Designing a nanobody against the protein component of ribonuclease P

The target is the protein component of ribonuclease P, the enzyme that trims precursor tRNAs, from a Rhodospirillaceae bacterium. The site combines a strand near the target's N-terminus with neighbouring helices. All structures and effects described here come from computation and scoring of the interface, not from experiment.

The target sequence is: MPQTALISVLKKRSEFTAVSAVRKRFVTPGFIMQIAPRDPSLTPPIAYGLTTSKKMVSNLAVDRNRARRRLRALVQEYLPALGAPHTNYVFLARKEILSLPHATLRQDLEKAIQRLKL

The starting nanobody, our first baseline, is: QVQLQESGGGLVQAGGSLRLSCAASGRTSNVRSMAWFRQTPGKEREFVAAIILRIGRTLYADSVKGRLTISRGNAKNTVSLQMNVLKPDDTAVYYCAAFDARGDIIYIYWGQGTQVTVSS

The two are predicted to dock like this:
């Protein structure tokens, strides 16, 4: 079978707002994961977005960029295998992501994706 | 641009063991994880196991924990699935999958599948 697009990135503010409005989330020390139904007609069947705000992470852009990179790497490792089809995911970084061990972040992400359902 | 070749399927008696192998070739530099899925006729493909290649972290479906083990193979971009204490319910076509991140899109590539049949 040939390649298939599986996951894309949410880009529009309205998409982030729509996910937040569903109010389904999993809170961890390093990030908050939110989920919402994704229109089944959309391709790819899964999408994710990342948020690194000044309030939640840091006034310093270098810190927010590092938080984003750490969170993106974690999501790209786990979401392909564990993500539910027809689901939008939004991950909100918290400042603790800058200092938490990678092993802790990985365990929390695995738990979040496996436990939170629509 | 990624090709997957499965091998090792076959017929085995219940309680027996089988080892599947899958090799990824082509443009594999952005392949971060590989997985096994399985499918019986009339049903959707079911996740079995995955491995994050760089760190060796493994993930399993609850239905196979303790009996099936995914691991990295000896060759680069090769994974295997050790299948122990096989049950008739494990009968399926087993598909290797690779997850490849390119820009804003993560792609899944599929192998052609290998049949595993577990007799009573």
């Amino acid at each position: 079978m040939p390649q298939t697009a599986l996951i894309s990135v949410l880009k529009k503010r309205s998409e982030f707002t729509a996910v937040s409005a569903v109010r389904k989330r999993f809170v961890t020390p390093g990030f908050i994961m939110q989920i919402a139904p994704r229109d089944p007609s959309l391709t790819p069947p899964i999408a994710y977005g990342l948020t690194t705000s000044k309030k939640m992470v840091s006034n310093l852009a270098v810190d927010r960029n590092r938080a984003r990179r750490r969170l993106r790497a974690l999501v790209q490792e786990y979401l392909p295998a564990l993500g539910a089809p027809h689901t939008n995911y939004v991950f909100l970084a918290r400042k603790e992501i800058l200092s938490l061990p990678h092993a802790t972040l990985r365990q929390d992400l695995e738990k979040a994706i496996q436990r939170l359902k629509l | 641009q990624v090709q997957l070749q499965e091998s090792g399927g076959g017929l085995v008696q219940a309680g027996g063991s089988l080892r599947l192998s899958c090799a990824a070739s082509g443009r594999t530099s952005n392949v971060r994880s590989m997985a096994w899925f399985r499918q019986t006729p009339g049903k959707e493909r079911e996740f079995v196991a995955a491995i994050i290649l760089r760190i060796g972290r493994t993930l399993y479906a609850d239905s196979v924990k303790g009996r099936l083990t995914i691991s990295r193979g000896n060759a680069k971009n090769t994974v295997s699935l050790q299948m122990n204490v096989l049950k008739p319910d494990d009968t399926a076509v087993y598909y290797c999958a690779a997850f490849d991140a390119r820009g804003d899109i993560i792609y899944i590539y599929w192998g052609q599948g290998t049949q595993v049949t577990v007799s009573s």

Residues are numbered sequentially along each chain, not by an antibody scheme. In the starting model, the binder's CDR3 runs alongside the target strand from Thr4 to Val9, while its CDR2 meets the helices carrying target Glu77, Tyr78, Arg106 and Glu110.

What happens when Ile105Leu exchanges a CDR3 side chain for its isomer? The mutant is a poorer predicted binder. Isoleucine rests against Ala5 and Ser8 of the target strand, whereas leucine keeps only Ser8. Branching close to the backbone, which generally suits strands, probably helps isoleucine cover this surface, and it stays.

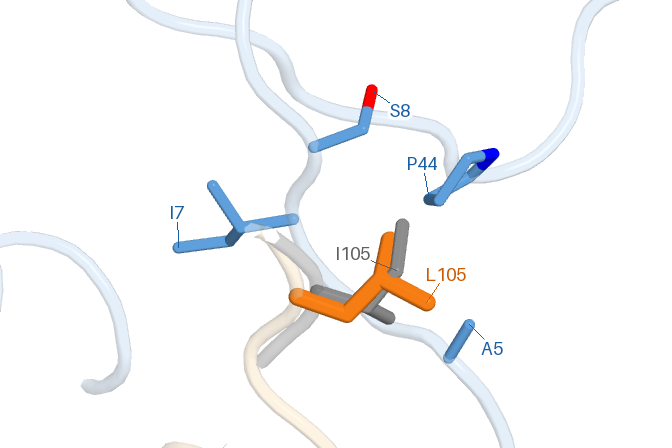
Ile105Leu is shown with the old side chain in gray, the new one in orange, and target Ala5, Ile7, Ser8 and Pro44 in blue. The close-ups each come from a single predicted structure, whose polar contacts are dashed; the text counts only contacts that most of the models share.

How does the same swap fare next door, as Ile106Leu? It is predicted to weaken binding greatly. Binder Ile106 forms backbone hydrogen bonds with target Leu6 and Ile7, and nestles among target Ile7, Gln76 and Pro80, where strand meets helix. With leucine, the nanobody cannot be placed reliably on the target. Since size is unchanged, shape or strand preference is the likely cause.

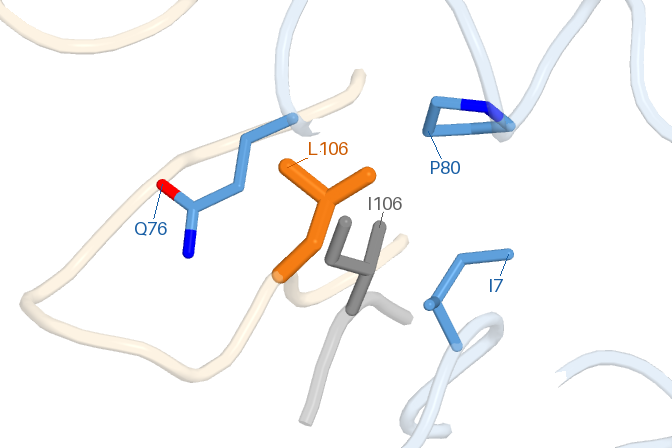
Ile106Leu is shown with target Ile7, Gln76 and Pro80.

What does Tyr107Lys do, further along CDR3? This mutant is far inferior by the score. The tyrosine lies against target Gln3 and Ala5, and with lysine no convincing complex emerges. A flexible, charged chain may be a poor substitute for a broad ring lying over the strand.

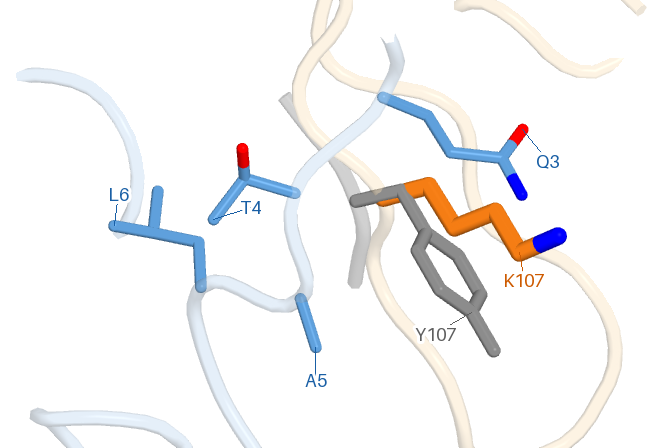
Tyr107Lys is laid onto the baseline's pose beside target Gln3, Thr4, Ala5 and Leu6.

And if Ile108Glu puts an acid into CDR3? The swap is predicted to be helpful, and this mutant becomes the baseline. Like isoleucine, glutamate makes a backbone hydrogen bond with target Thr4 and contacts both Thr4 and Leu6. Elsewhere, the salt bridge from binder Asp104 to target Lys11 disappears. These contacts do not explain the gain.

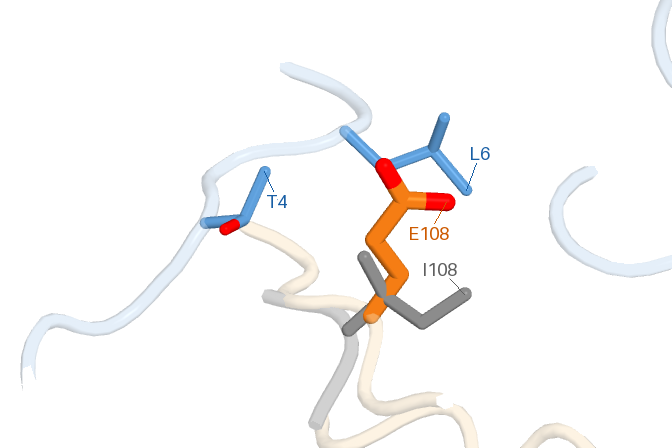
Ile108Glu is shown with target Thr4 and Leu6.

Over in CDR1, what is the effect of Arg32Asn? It is predicted to be very harmful. The arginine hydrogen-bonds to target Gln76, and the asparagine mutant has no dependable binding arrangement. Asparagine can form hydrogen bonds too, but it is probably too short to reach the helix from here.

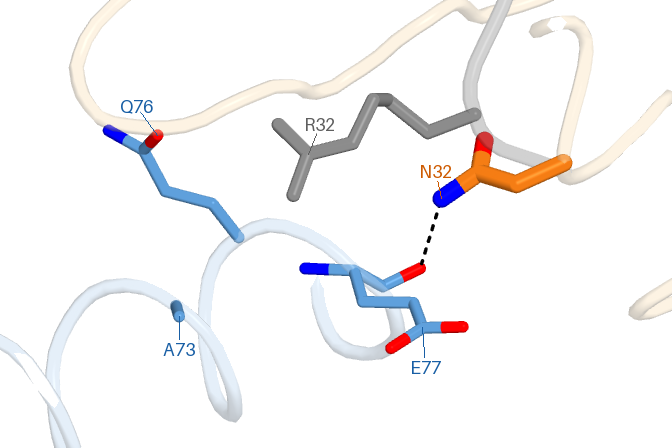
Arg32Asn is shown with target Ala73, Gln76 and Glu77.

What about Ile106Val, which keeps the early branch of this CDR3 residue but removes a carbon? The result is a much poorer predicted binder. Where isoleucine fitted among target Ile7, Gln76 and Pro80, valine leaves the whole placement uncertain. Valine suits strands well, so the position seems to need isoleucine's full volume as well as its branching.

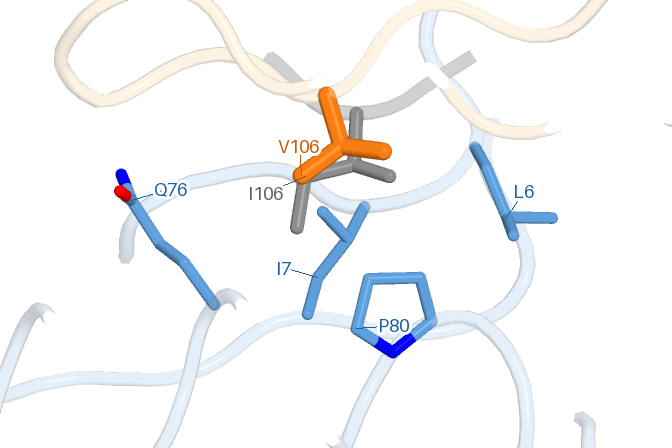
Ile106Val is shown with target Leu6, Ile7, Gln76 and Pro80.

How does CDR2 respond to Leu59Tyr? By the score, the mutant is far inferior. The binder's leucine sits against target Tyr78, Leu82 and Glu110, a partly hydrophobic patch on the helices. Tyrosine gives no trustworthy model of the complex, perhaps because its long ring and polar tip do not fit there.

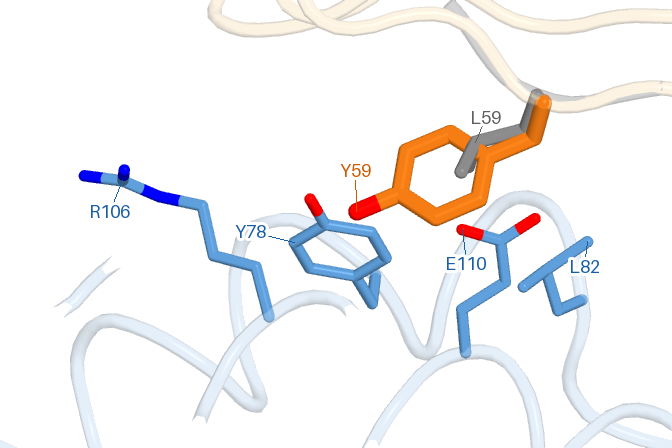
Leu59Tyr is laid onto the baseline's pose beside target Tyr78, Leu82, Arg106 and Glu110.

What if Glu108Gln removes the charge from this CDR3 position while keeping its size? The swap is predicted to weaken binding, so glutamate stays. Glutamine retains the backbone hydrogen bond to target Thr4 and the contact with Leu6, but no longer nestles against Thr4. Binder Arg102 gains a hydrogen bond to target Gln3, and binder Asp104 regains its salt bridge to target Lys11, yet these do not compensate. Glutamate outscores both isoleucine and glutamine, which suggests that its charge matters, although it has no direct charged partner.

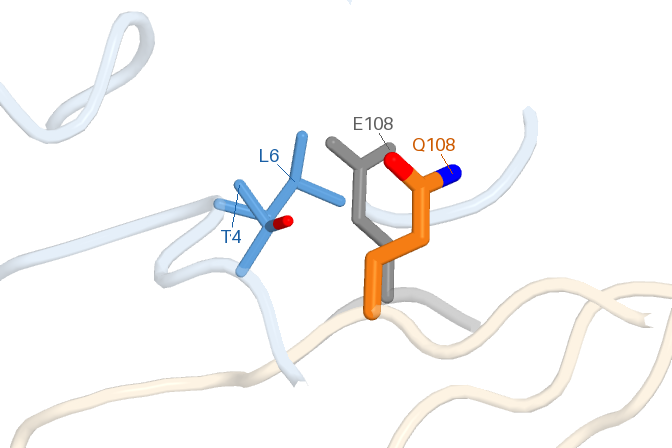
Glu108Gln is shown with target Thr4 and Leu6.

What comes of a much larger side chain in CDR2, with Ile52Trp? Predicted binding is greatly weakened. Isoleucine lies against target Glu77 and Tyr78, while the tryptophan mutant finds no clear seat on the target. The double ring plausibly needs more room than the helix face allows.

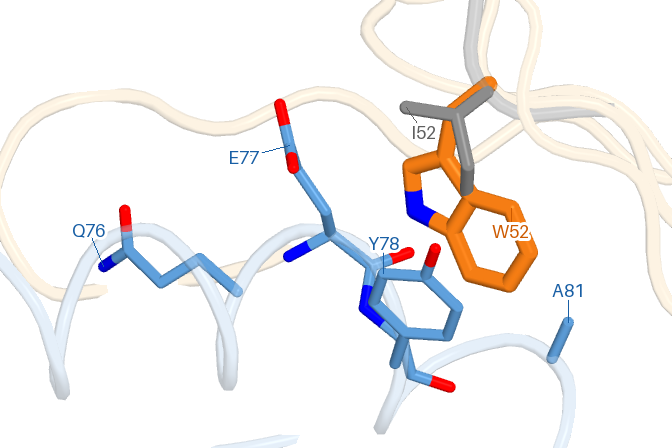
Ile52Trp is laid onto the baseline's pose beside target Gln76, Glu77, Tyr78 and Ala81.

How does an aromatic ring do in CDR3, as Ile106Phe? This swap is predicted to be very harmful. Isoleucine's fit among target Ile7, Gln76 and Pro80 gives way to an uncertain complex. Smaller, equal-sized and larger hydrophobic residues have all fared badly here, so exact shape appears to count for more than hydrophobicity alone.

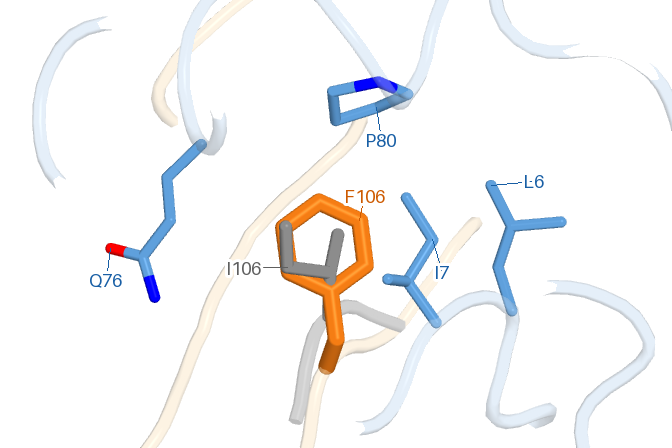
Ile106Phe is laid onto the baseline's pose beside target Leu6, Ile7, Gln76 and Pro80.

What happens with a neutral amide at the next CDR3 position, Tyr107Gln? The mutant is a far poorer predicted binder. In the baseline, tyrosine covers target Gln3, Thr4 and Ala5, but with glutamine no contacts can be assigned with confidence. Lysine behaved alike, which points to loss of the ring, more than added charge, as the problem.

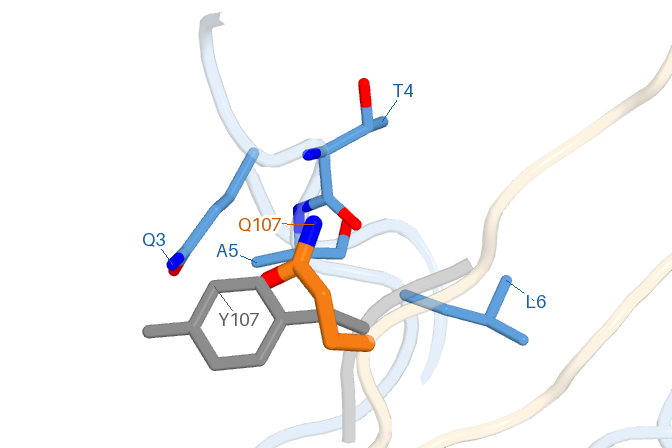
Tyr107Gln is laid onto the baseline's pose beside target Gln3, Thr4, Ala5 and Leu6.

What does a little more bulk in CDR3 do, with Ala101Val? It is predicted to strengthen binding, and valine joins Glu108 in the new baseline. Alanine only grazes target Gln76, whereas valine settles against it, and the salt bridge from binder Asp104 to target Lys11 returns. The added methyl groups probably fill a small gap beside the helix and may also steady the loop.

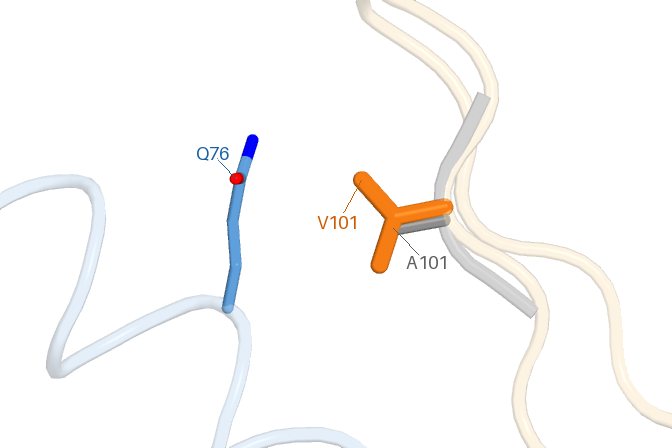
Ala101Val is shown with target Gln76.

Does it matter if Arg57Lys trades one basic residue for another in CDR2? The swap is predicted to be harmless but brings no clear gain, so the baseline keeps arginine. Either side chain forms a salt bridge with target Glu110. A positive charge on a long chain seems to be enough for that contact.

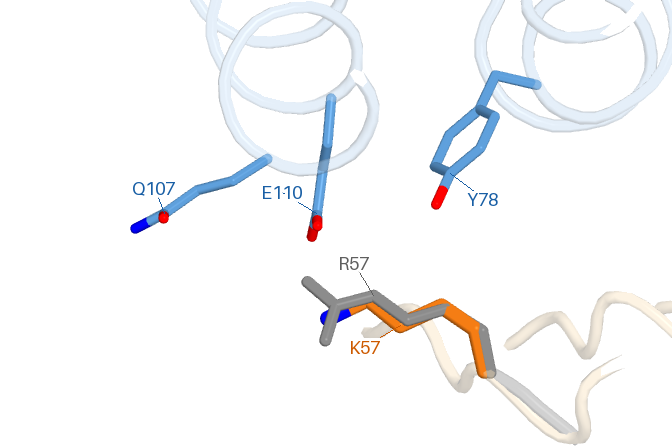
Arg57Lys is shown with target Tyr78, Gln107 and Glu110.

What follows when Asp104Asn neutralizes an acid in CDR3? The mutant is far inferior by the score. Aspartate touches target Val9 and pairs with target Lys11, while the similarly sized asparagine yields no reliable complex. The charge therefore looks important. The salt bridge may not be the whole reason, since Ile108Glu scored better despite losing it.

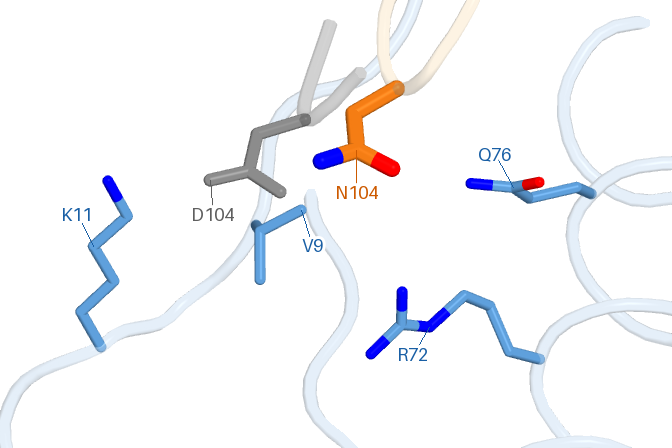
Asp104Asn is shown with target Val9, Lys11, Arg72 and Gln76.

And when Arg54Asn removes a charge from CDR2? Predicted binding is about unchanged, and arginine is retained. It forms a salt bridge with target Glu77 but also sits near the positive charge of target Arg106, whereas asparagine makes no lasting contact. Giving up an attraction and a repulsion together may roughly cancel out.

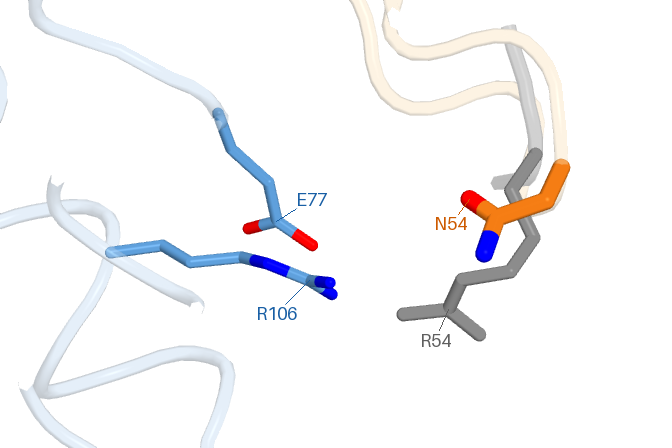
Arg54Asn is shown with target Glu77 and Arg106.

How does a hydrophobic residue fare in CDR3, as Asp104Leu? It is predicted to weaken binding severely. Leucine could in principle suit target Val9, which aspartate touches, but it cannot pair with target Lys11, and the mutant's position on the target is unresolved. Together with the asparagine result, this suggests a need for a carboxylate.

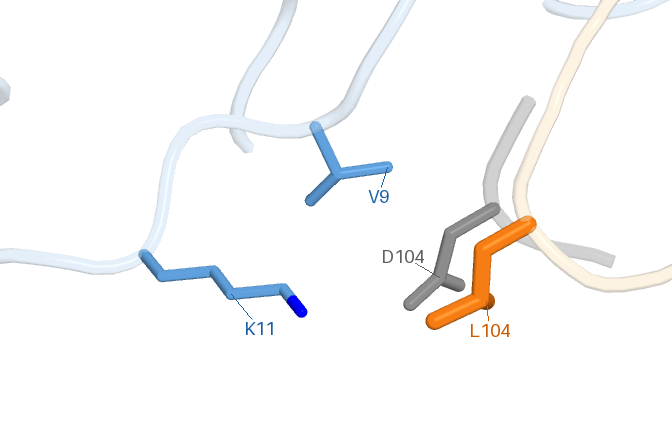
Asp104Leu is laid onto the baseline's pose beside target Val9 and Lys11.

What if Gly103Ile gives the neighbouring CDR3 residue a side chain? The swap is predicted to be very harmful. Glycine only brushes target Gln76, yet the isoleucine mutant cannot be modelled convincingly on the target. So slight a contact does not explain the loss. The loop may need a backbone bend that glycine allows and isoleucine resists.

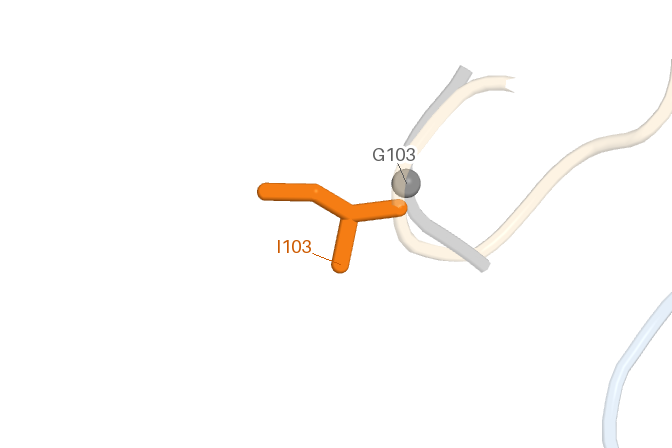
Gly103Ile is laid onto the baseline's pose, with no target residue close enough to be drawn.

The best design overall carries Ile108Glu and Ala101Val. It is a far better predicted binder than the starting nanobody, and its interface is modelled with confidence.

Its sequence is: QVQLQESGGGLVQAGGSLRLSCAASGRTSNVRSMAWFRQTPGKEREFVAAIILRIGRTLYADSVKGRLTISRGNAKNTVSLQMNVLKPDDTAVYYCAAFDVRGDIIYEYWGQGTQVTVSS

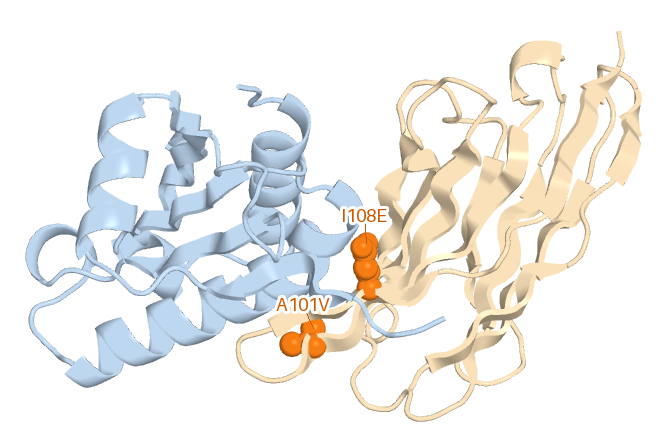
The whole final complex is shown with the target in pale blue, the binder in pale orange, and the side chains changed by Ala101Val and Ile108Glu as orange spheres.

What, then, does this target want from a binder? The predictions favor a CDR3 that pairs backbone to backbone with the target's N-terminal strand through binder positions 106 and 108. Along that stretch they favor aspartate at 104 facing target Lys11, isoleucine at 105 and especially 106, a tyrosine ring at 107, and glutamate at 108. Nearby in the binder, they prefer valine at 101 and a long arginine at 32, both reaching target Gln76, along with glycine at 103.

Against the helices, the predictions favor medium-sized aliphatic residues at binder positions 52 and 59. Binder Phe47 and Phe99 add hydrophobic contact there, though neither was varied. Binder position 57 accepts arginine or lysine opposite target Glu110, and position 54 can do without its charge. The changes to avoid, by these predictions, are large rings at 52 or 59, a bulky residue at 103, a reshaped side chain at 106, a shortened one at 32, and loss of the acid at 104 or the ring at 107.